The starting design was a 122-residue nanobody directed at a CHC2 zinc finger domain-containing protein from Negativicutes. Every structure and outcome described here came from a model's predictions, not from experiment.

Target: MRDPRMEAFVQQVRAGTDILAVVQSYVSLKRKGNRYWGCCPFHSEKTASFSVVPSEGFFYCFGCHAGGDAFKFLSLIEHITPFEAILRQAEQLGIERPARKRDAQVHI

Starting nanobody: DVQLVESGGGSVQAGGSLRLSCAASGRTSSIDLMAWFRQAPGKEREFVVAISWSDGDSSYADSVKGRFTISVDNAKDTVYLQMNSLKPEDTAVYYCAAAAPVGGGGDFIEYWGLGTQVTVSS

The two are predicted to dock like this:
Amino acid sequence: MRDPRMEAFVQQVRAGTDILAVVQSYVSLKRKGNRYWGCCPFHSEKTASFSVVPSEGFFYCFGCHAGGDAFKFLSLIEHITPFEAILRQAEQLGIERPARKRDAQVHI
Amino acid sequence: DVQLVESGGGSVQAGGSLRLSCAASGRTSSIDLMAWFRQAPGKEREFVVAISWSDGDSSYADSVKGRFTISVDNAKDTVYLQMNSLKPEDTAVYYCAAAAPVGGGGDFIEYWGLGTQVTVSS
């Protein structure tokens, strides 16, 4: 679970991921200063209680209390795990996953 | 380690005005968003308005837009809700809430006040 090469990979993918670009594929957003507001895609309200702060890399919705980074957003909207979201972003960014299974000797 | 205390609730006639205050204390520099919620008897708690703590941008529920105005005074760590043209359906306990990011992974923690009663009589 806690593998230094895997942690470095995740941080590389995170650094290359633009949360605004990710969210805007799913949600209509209006910019107000450093924050973008829109209607939350995870619950059925017409109130713009959902926001994204691109410079900080997070979203939050007061209406349904969902919040997190781009990977959390993808996990919720695509119904996948956060790790699967990281892998999809890594592929789009051209970042190679560590060769963990092949290089590791595991004696169970 | 953020505490929120609401004040300014009370009883008014329809068409009247009230101003609610929410004083924040503790690690208030960690706050990202402040919000007001309200809960009428027998109903679910509903979103009223949110405001960005640092820059004052806000988003209102349609039911209060044009009648309610939120503002923040960062020097006093206090959020205000000016409620004008009040209607009987605005009767509720009003709660102040704050959201603060924690850790590096995008997690948030919410802080809630105990609420203040607003009663609007016809």

With each chain numbered sequentially, the nanobody sat across the target's strands and neighbouring loops. Its L33, A35, F37, F47 and A99 gathered around target F62, while A50 and S59 lay against target W37. In CDR1, D32 formed a salt bridge with target R35. In CDR3, P101 and F108 met target F58, and E110 hydrogen-bonded to target Y60 and H65.

With A35R and G106L in place, predicted binding fell sharply. Binder A35 in CDR1 had rested against target F62, and G106 in CDR3 had made a backbone hydrogen bond with target G68. The mutant had no reliable pose. Arginine may have crowded the ring, but neither mutation was tried alone.

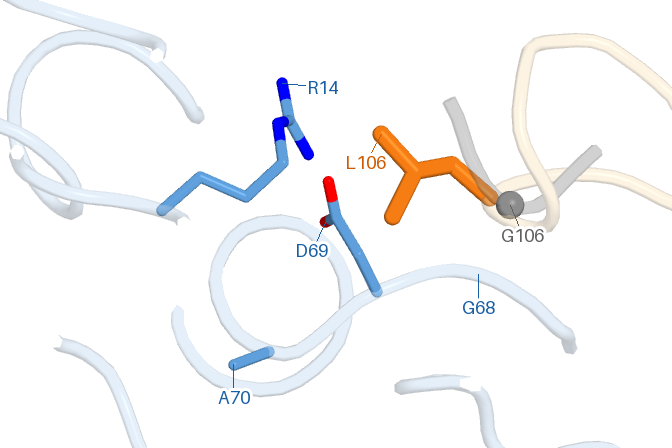
G106L overlaid on the earlier pose near target R14, G68, D69 and A70, with the old side chain gray, the new one orange and the target blue. In every panel, a dashed line is a polar contact in that particular model; a bond that most other predictions lack is treated as absent in the text.

L33Q weakened predicted affinity and left the pose uncertain. This CDR1 leucine had touched target R35, W37 and F62, and a polar amide was probably a poor partner for the two aromatic rings.

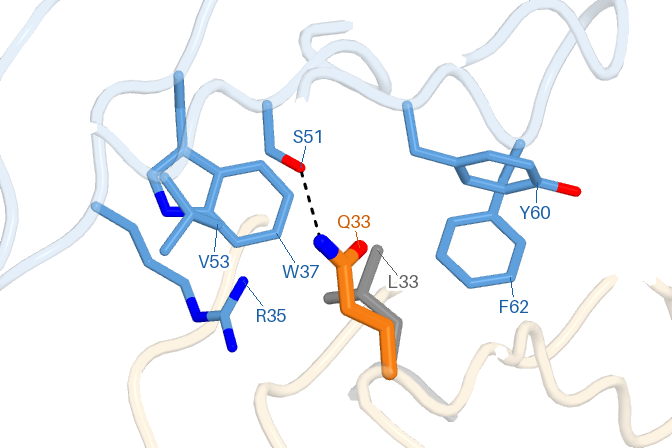
L33Q with target R35, W37, S51, V53, Y60 and F62.

As for M34F, the binder ended up binding worse in the model. M34 in CDR1 had only grazed target F62, so contacts did not explain why the mutant found no convincing placement. This position usually faces a nanobody's core, where a ring might fit badly.

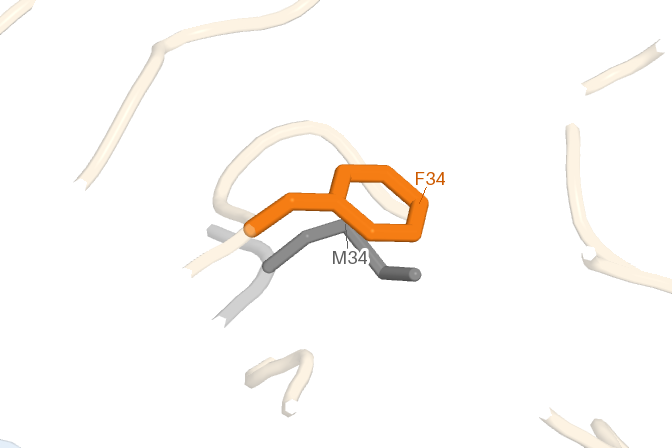
M34F, with no target residue near enough to draw.

Binding was evaluated for P101S, which was predicted to hurt it badly. The CDR3 proline had leaned on target F58, and no dependable pose remained. Serine plausibly gave up both nonpolar contact and loop stiffness.

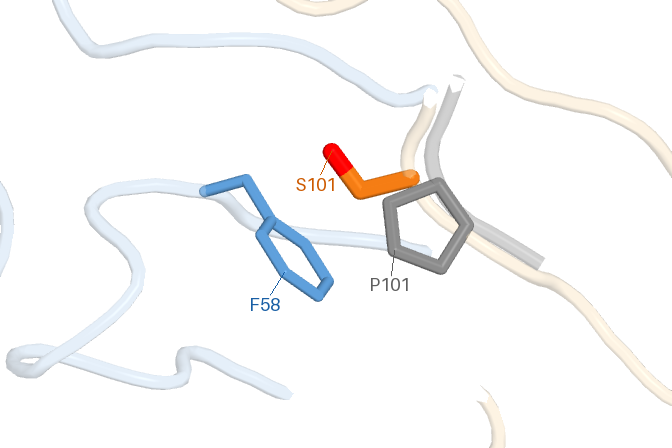
P101S beside target F58.

The mutant carrying D32E and S58F was predicted to come out far behind the current lead, with its pose unresolved. Binder D32 had paired with target R35 and touched target F58, while the backbone of S58 in CDR2 had hydrogen-bonded to target K32. Either the longer acid or the new ring could have been responsible.

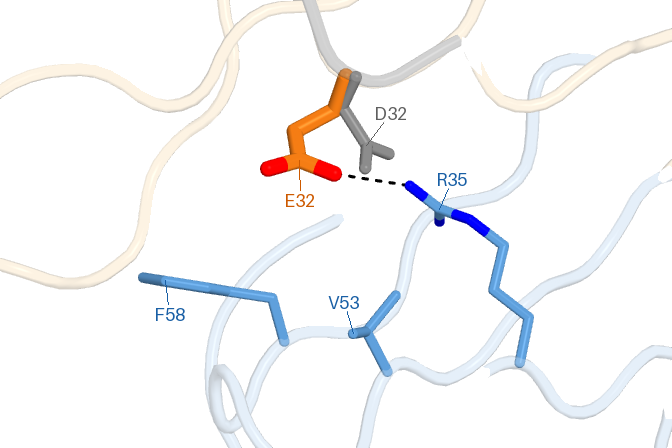
D32E with target R35, V53 and F58.

With S59Y and A98I in place, computed binding fell and the model could not settle on a pose. S59 in CDR2 had touched target W37 and hydrogen-bonded to the backbone of target A48, a bond tyrosine would struggle to reproduce. A98 in CDR3 had merely brushed target F62, though its mutation may also have contributed.

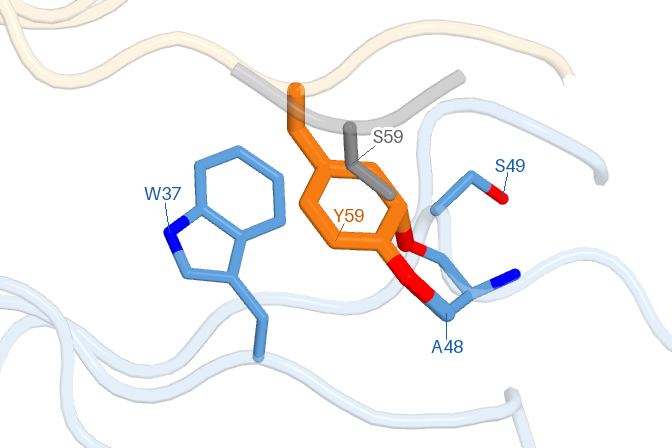
S59Y with target W37, A48 and S49.

S52G improved predicted affinity, and this mutant became the current lead. The CDR2 position made only faint contact with target R35 before and after. However, binder D32 gained a backbone hydrogen bond to that arginine, and binder D55 gained a salt bridge with it. Removing the side chain may have let the loops close around its positive charge.

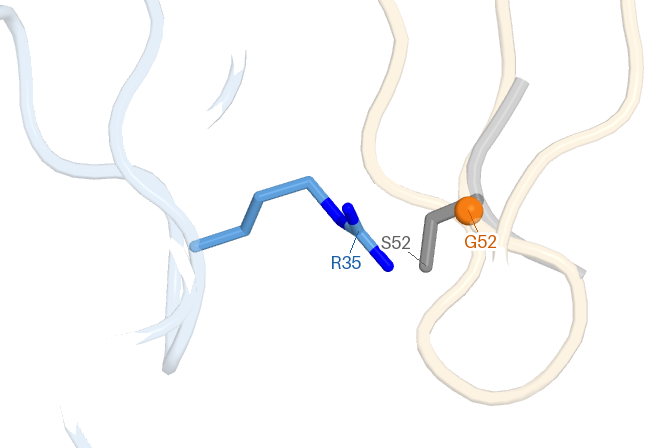
S52G near target R35.

As for L33N, the binder ended up with weaker modelled binding. In the current lead, L33 spanned target R35, W37, Y60 and F62, whereas asparagine kept only F62. Together with L33Q, this suggested that the aromatic patch preferred a hydrophobic partner.

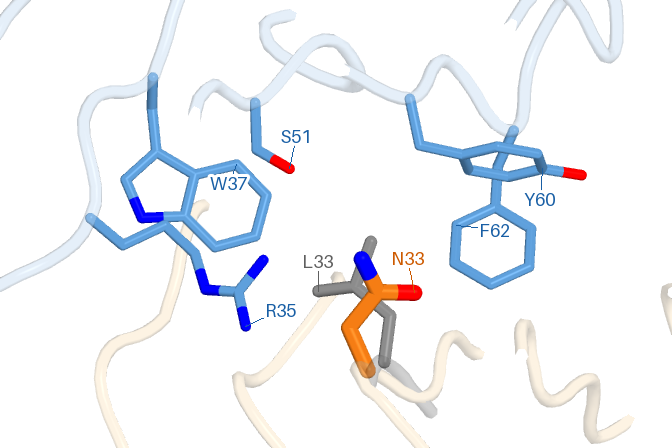
L33N with target R35, W37, S51, Y60 and F62.

Binding was evaluated for D32E with L33N, which hurt it severely in the prediction and left no credible pose. Both CDR1 residues had engaged target R35, and L33 had also covered the aromatic patch. Since L33N alone cost less, D32E appeared to add harm, perhaps because glutamate kept the charge but placed it too far out.

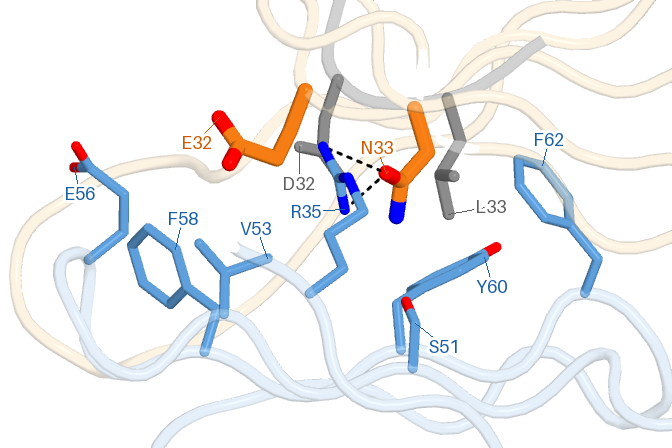
L33N and D32E with target R35, S51, V53, E56, F58, Y60 and F62.

A50M with F108Y was expected to come out behind the current lead. In CDR2, methionine kept alanine's contact with target W37 and also reached target S49, F50 and F62. In CDR3, tyrosine retained target F58 and Y60 but lost G67, and binder D32 slipped off target F58. The added contacts did not pay off, though the two mutations could not be judged separately.

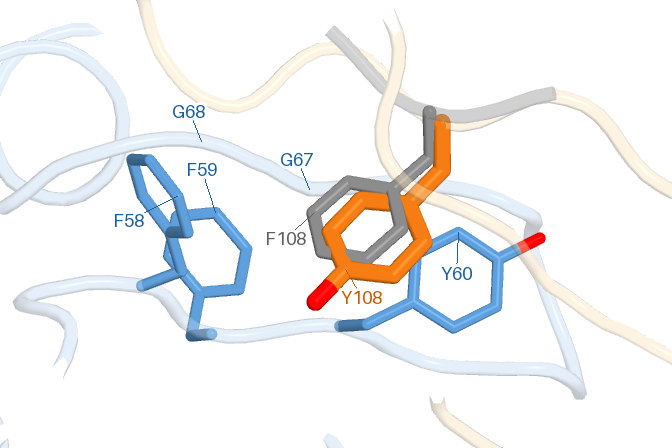
F108Y with target F58, F59, Y60, G67 and G68.

With A97M in place, predicted binding fell. At the base of CDR3, alanine had scarcely reached target F62, while methionine pressed against both Y60 and F62. Binder F37 and W112 gained contact with target H65, and A50 with target F62. Yet binder A99 lost F62, and G106 lost its hydrogen bond to target G68, suggesting that the extra bulk displaced the loop.

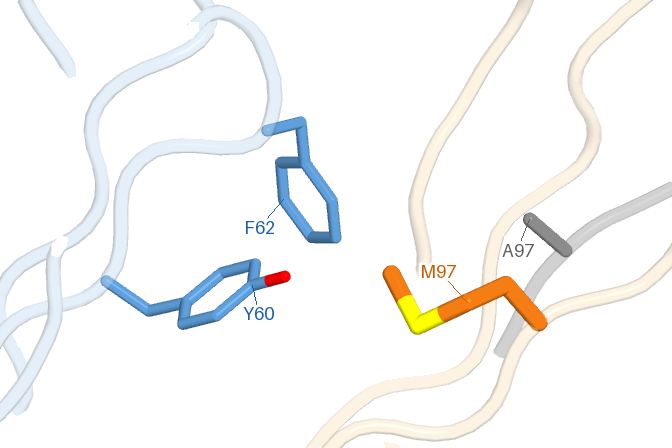
A97M with target Y60 and F62.

S58L weakened computed affinity and gave no trustworthy pose. In the current lead, this CDR2 serine only skimmed target K32 and W37, so lost contacts offered little explanation.

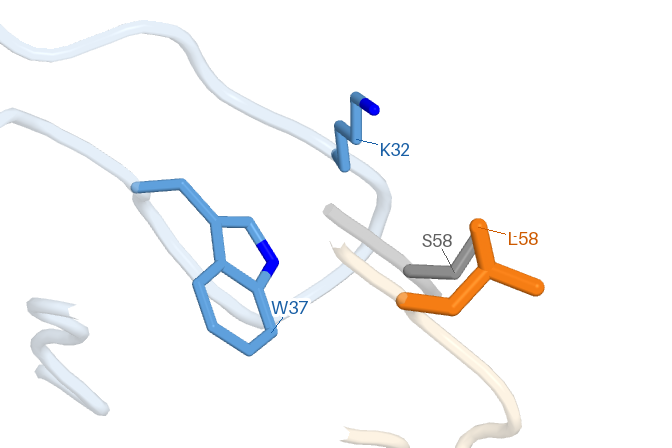
S58L near target K32 and W37.

As for F108V, the binder ended up binding far worse in the model, with no clear placement. The CDR3 phenylalanine had stretched across target F58, Y60 and G67. Valine, though hydrophobic, was probably too short to cover that surface.

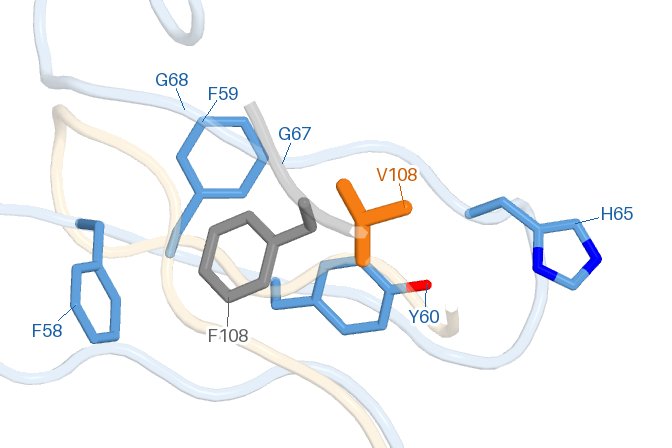
F108V overlaid on the earlier pose with target F58, F59, Y60, H65, G67 and G68.

Binding was evaluated for G52Q with A99L, which was predicted to damage it greatly. No firm pose emerged. Glutamine put a side chain back into CDR2 near target R35, and leucine enlarged a CDR3 residue already against target Y60 and F62. Crowding was plausible at either site.

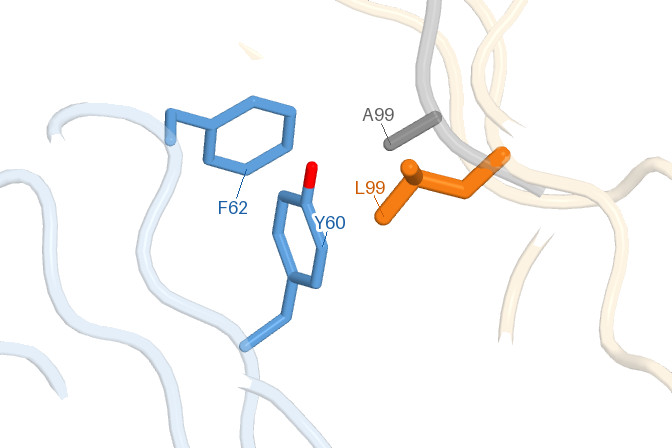
A99L with target Y60 and F62.

D107S was predicted to come out ahead of the current lead, and replaced it. The CDR3 aspartate had made no lasting target contact, and serine lightly touched target G67 and G68. Binder G106 lost its backbone hydrogen bond to G68, but G105 formed one with target D69. Binder F108 also gained target F59, and A50 gained target F62. Dropping a negative charge near D69 may have helped the loop resettle.

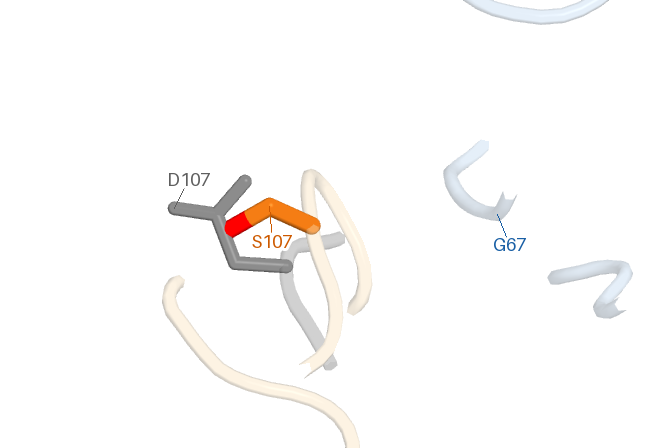
D107S near target G67.

With M34I and G106K in place, predicted binding rose, and both were carried forward. CDR1 position 34 still only grazed target F62. In CDR3, G106 had brushed target G67, G68, D69 and K72, while lysine sat near the like charge of target R14. Binder A50 lost target F62. These contacts did not explain the gain, and neither mutation could be credited alone.

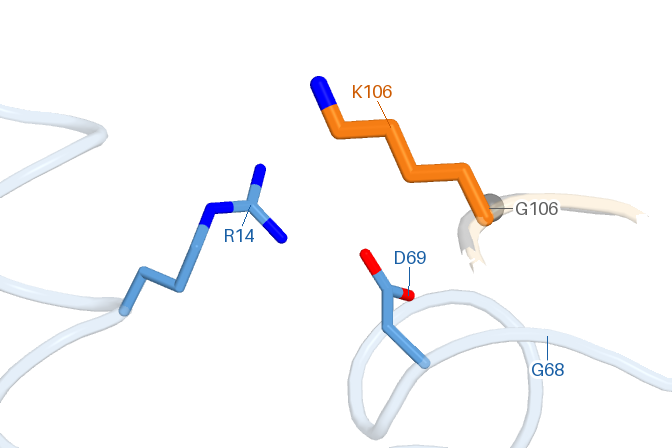
G106K with target R14, G68 and D69.

That mutant was the best overall, combining M34I, S52G, G106K and D107S. Its predicted binding was far better than the starting design's, although its interface was modelled with only moderate confidence.

Final nanobody: DVQLVESGGGSVQAGGSLRLSCAASGRTSSIDLIAWFRQAPGKEREFVVAIGWSDGDSSYADSVKGRFTISVDNAKDTVYLQMNSLKPEDTAVYYCAAAAPVGGGKSFIEYWGLGTQVTVSS

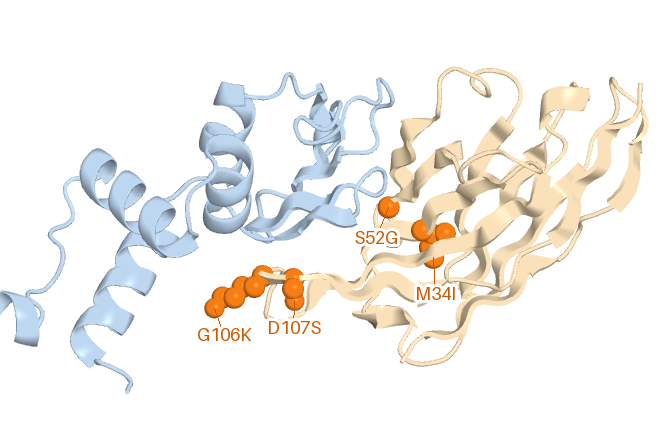
The final complex, with the target pale blue, the binder pale orange and side chains differing from the start as orange spheres.

The predictions favored a binder that covered the target's aromatic residues W37, F58, Y60 and F62 with leucine at 33, proline at 101 and a large ring at 108. They favored aspartates at binder 32 and 55 around target R35, glycine at 52, and an uncharged serine at 107. Binder F37 and F47 against target F62, and E110 bonded to target Y60 and H65, persisted but were never varied.

The changes to avoid, by these predictions, were polar residues at binder 33 or 101, a small side chain at 108, a longer acid at 32, phenylalanine at 34, and added bulk at 58 or 97. Larger residues at 35, 50, 59, 98 and 99 appeared only in losing pairs, so the case for keeping those positions small was less certain.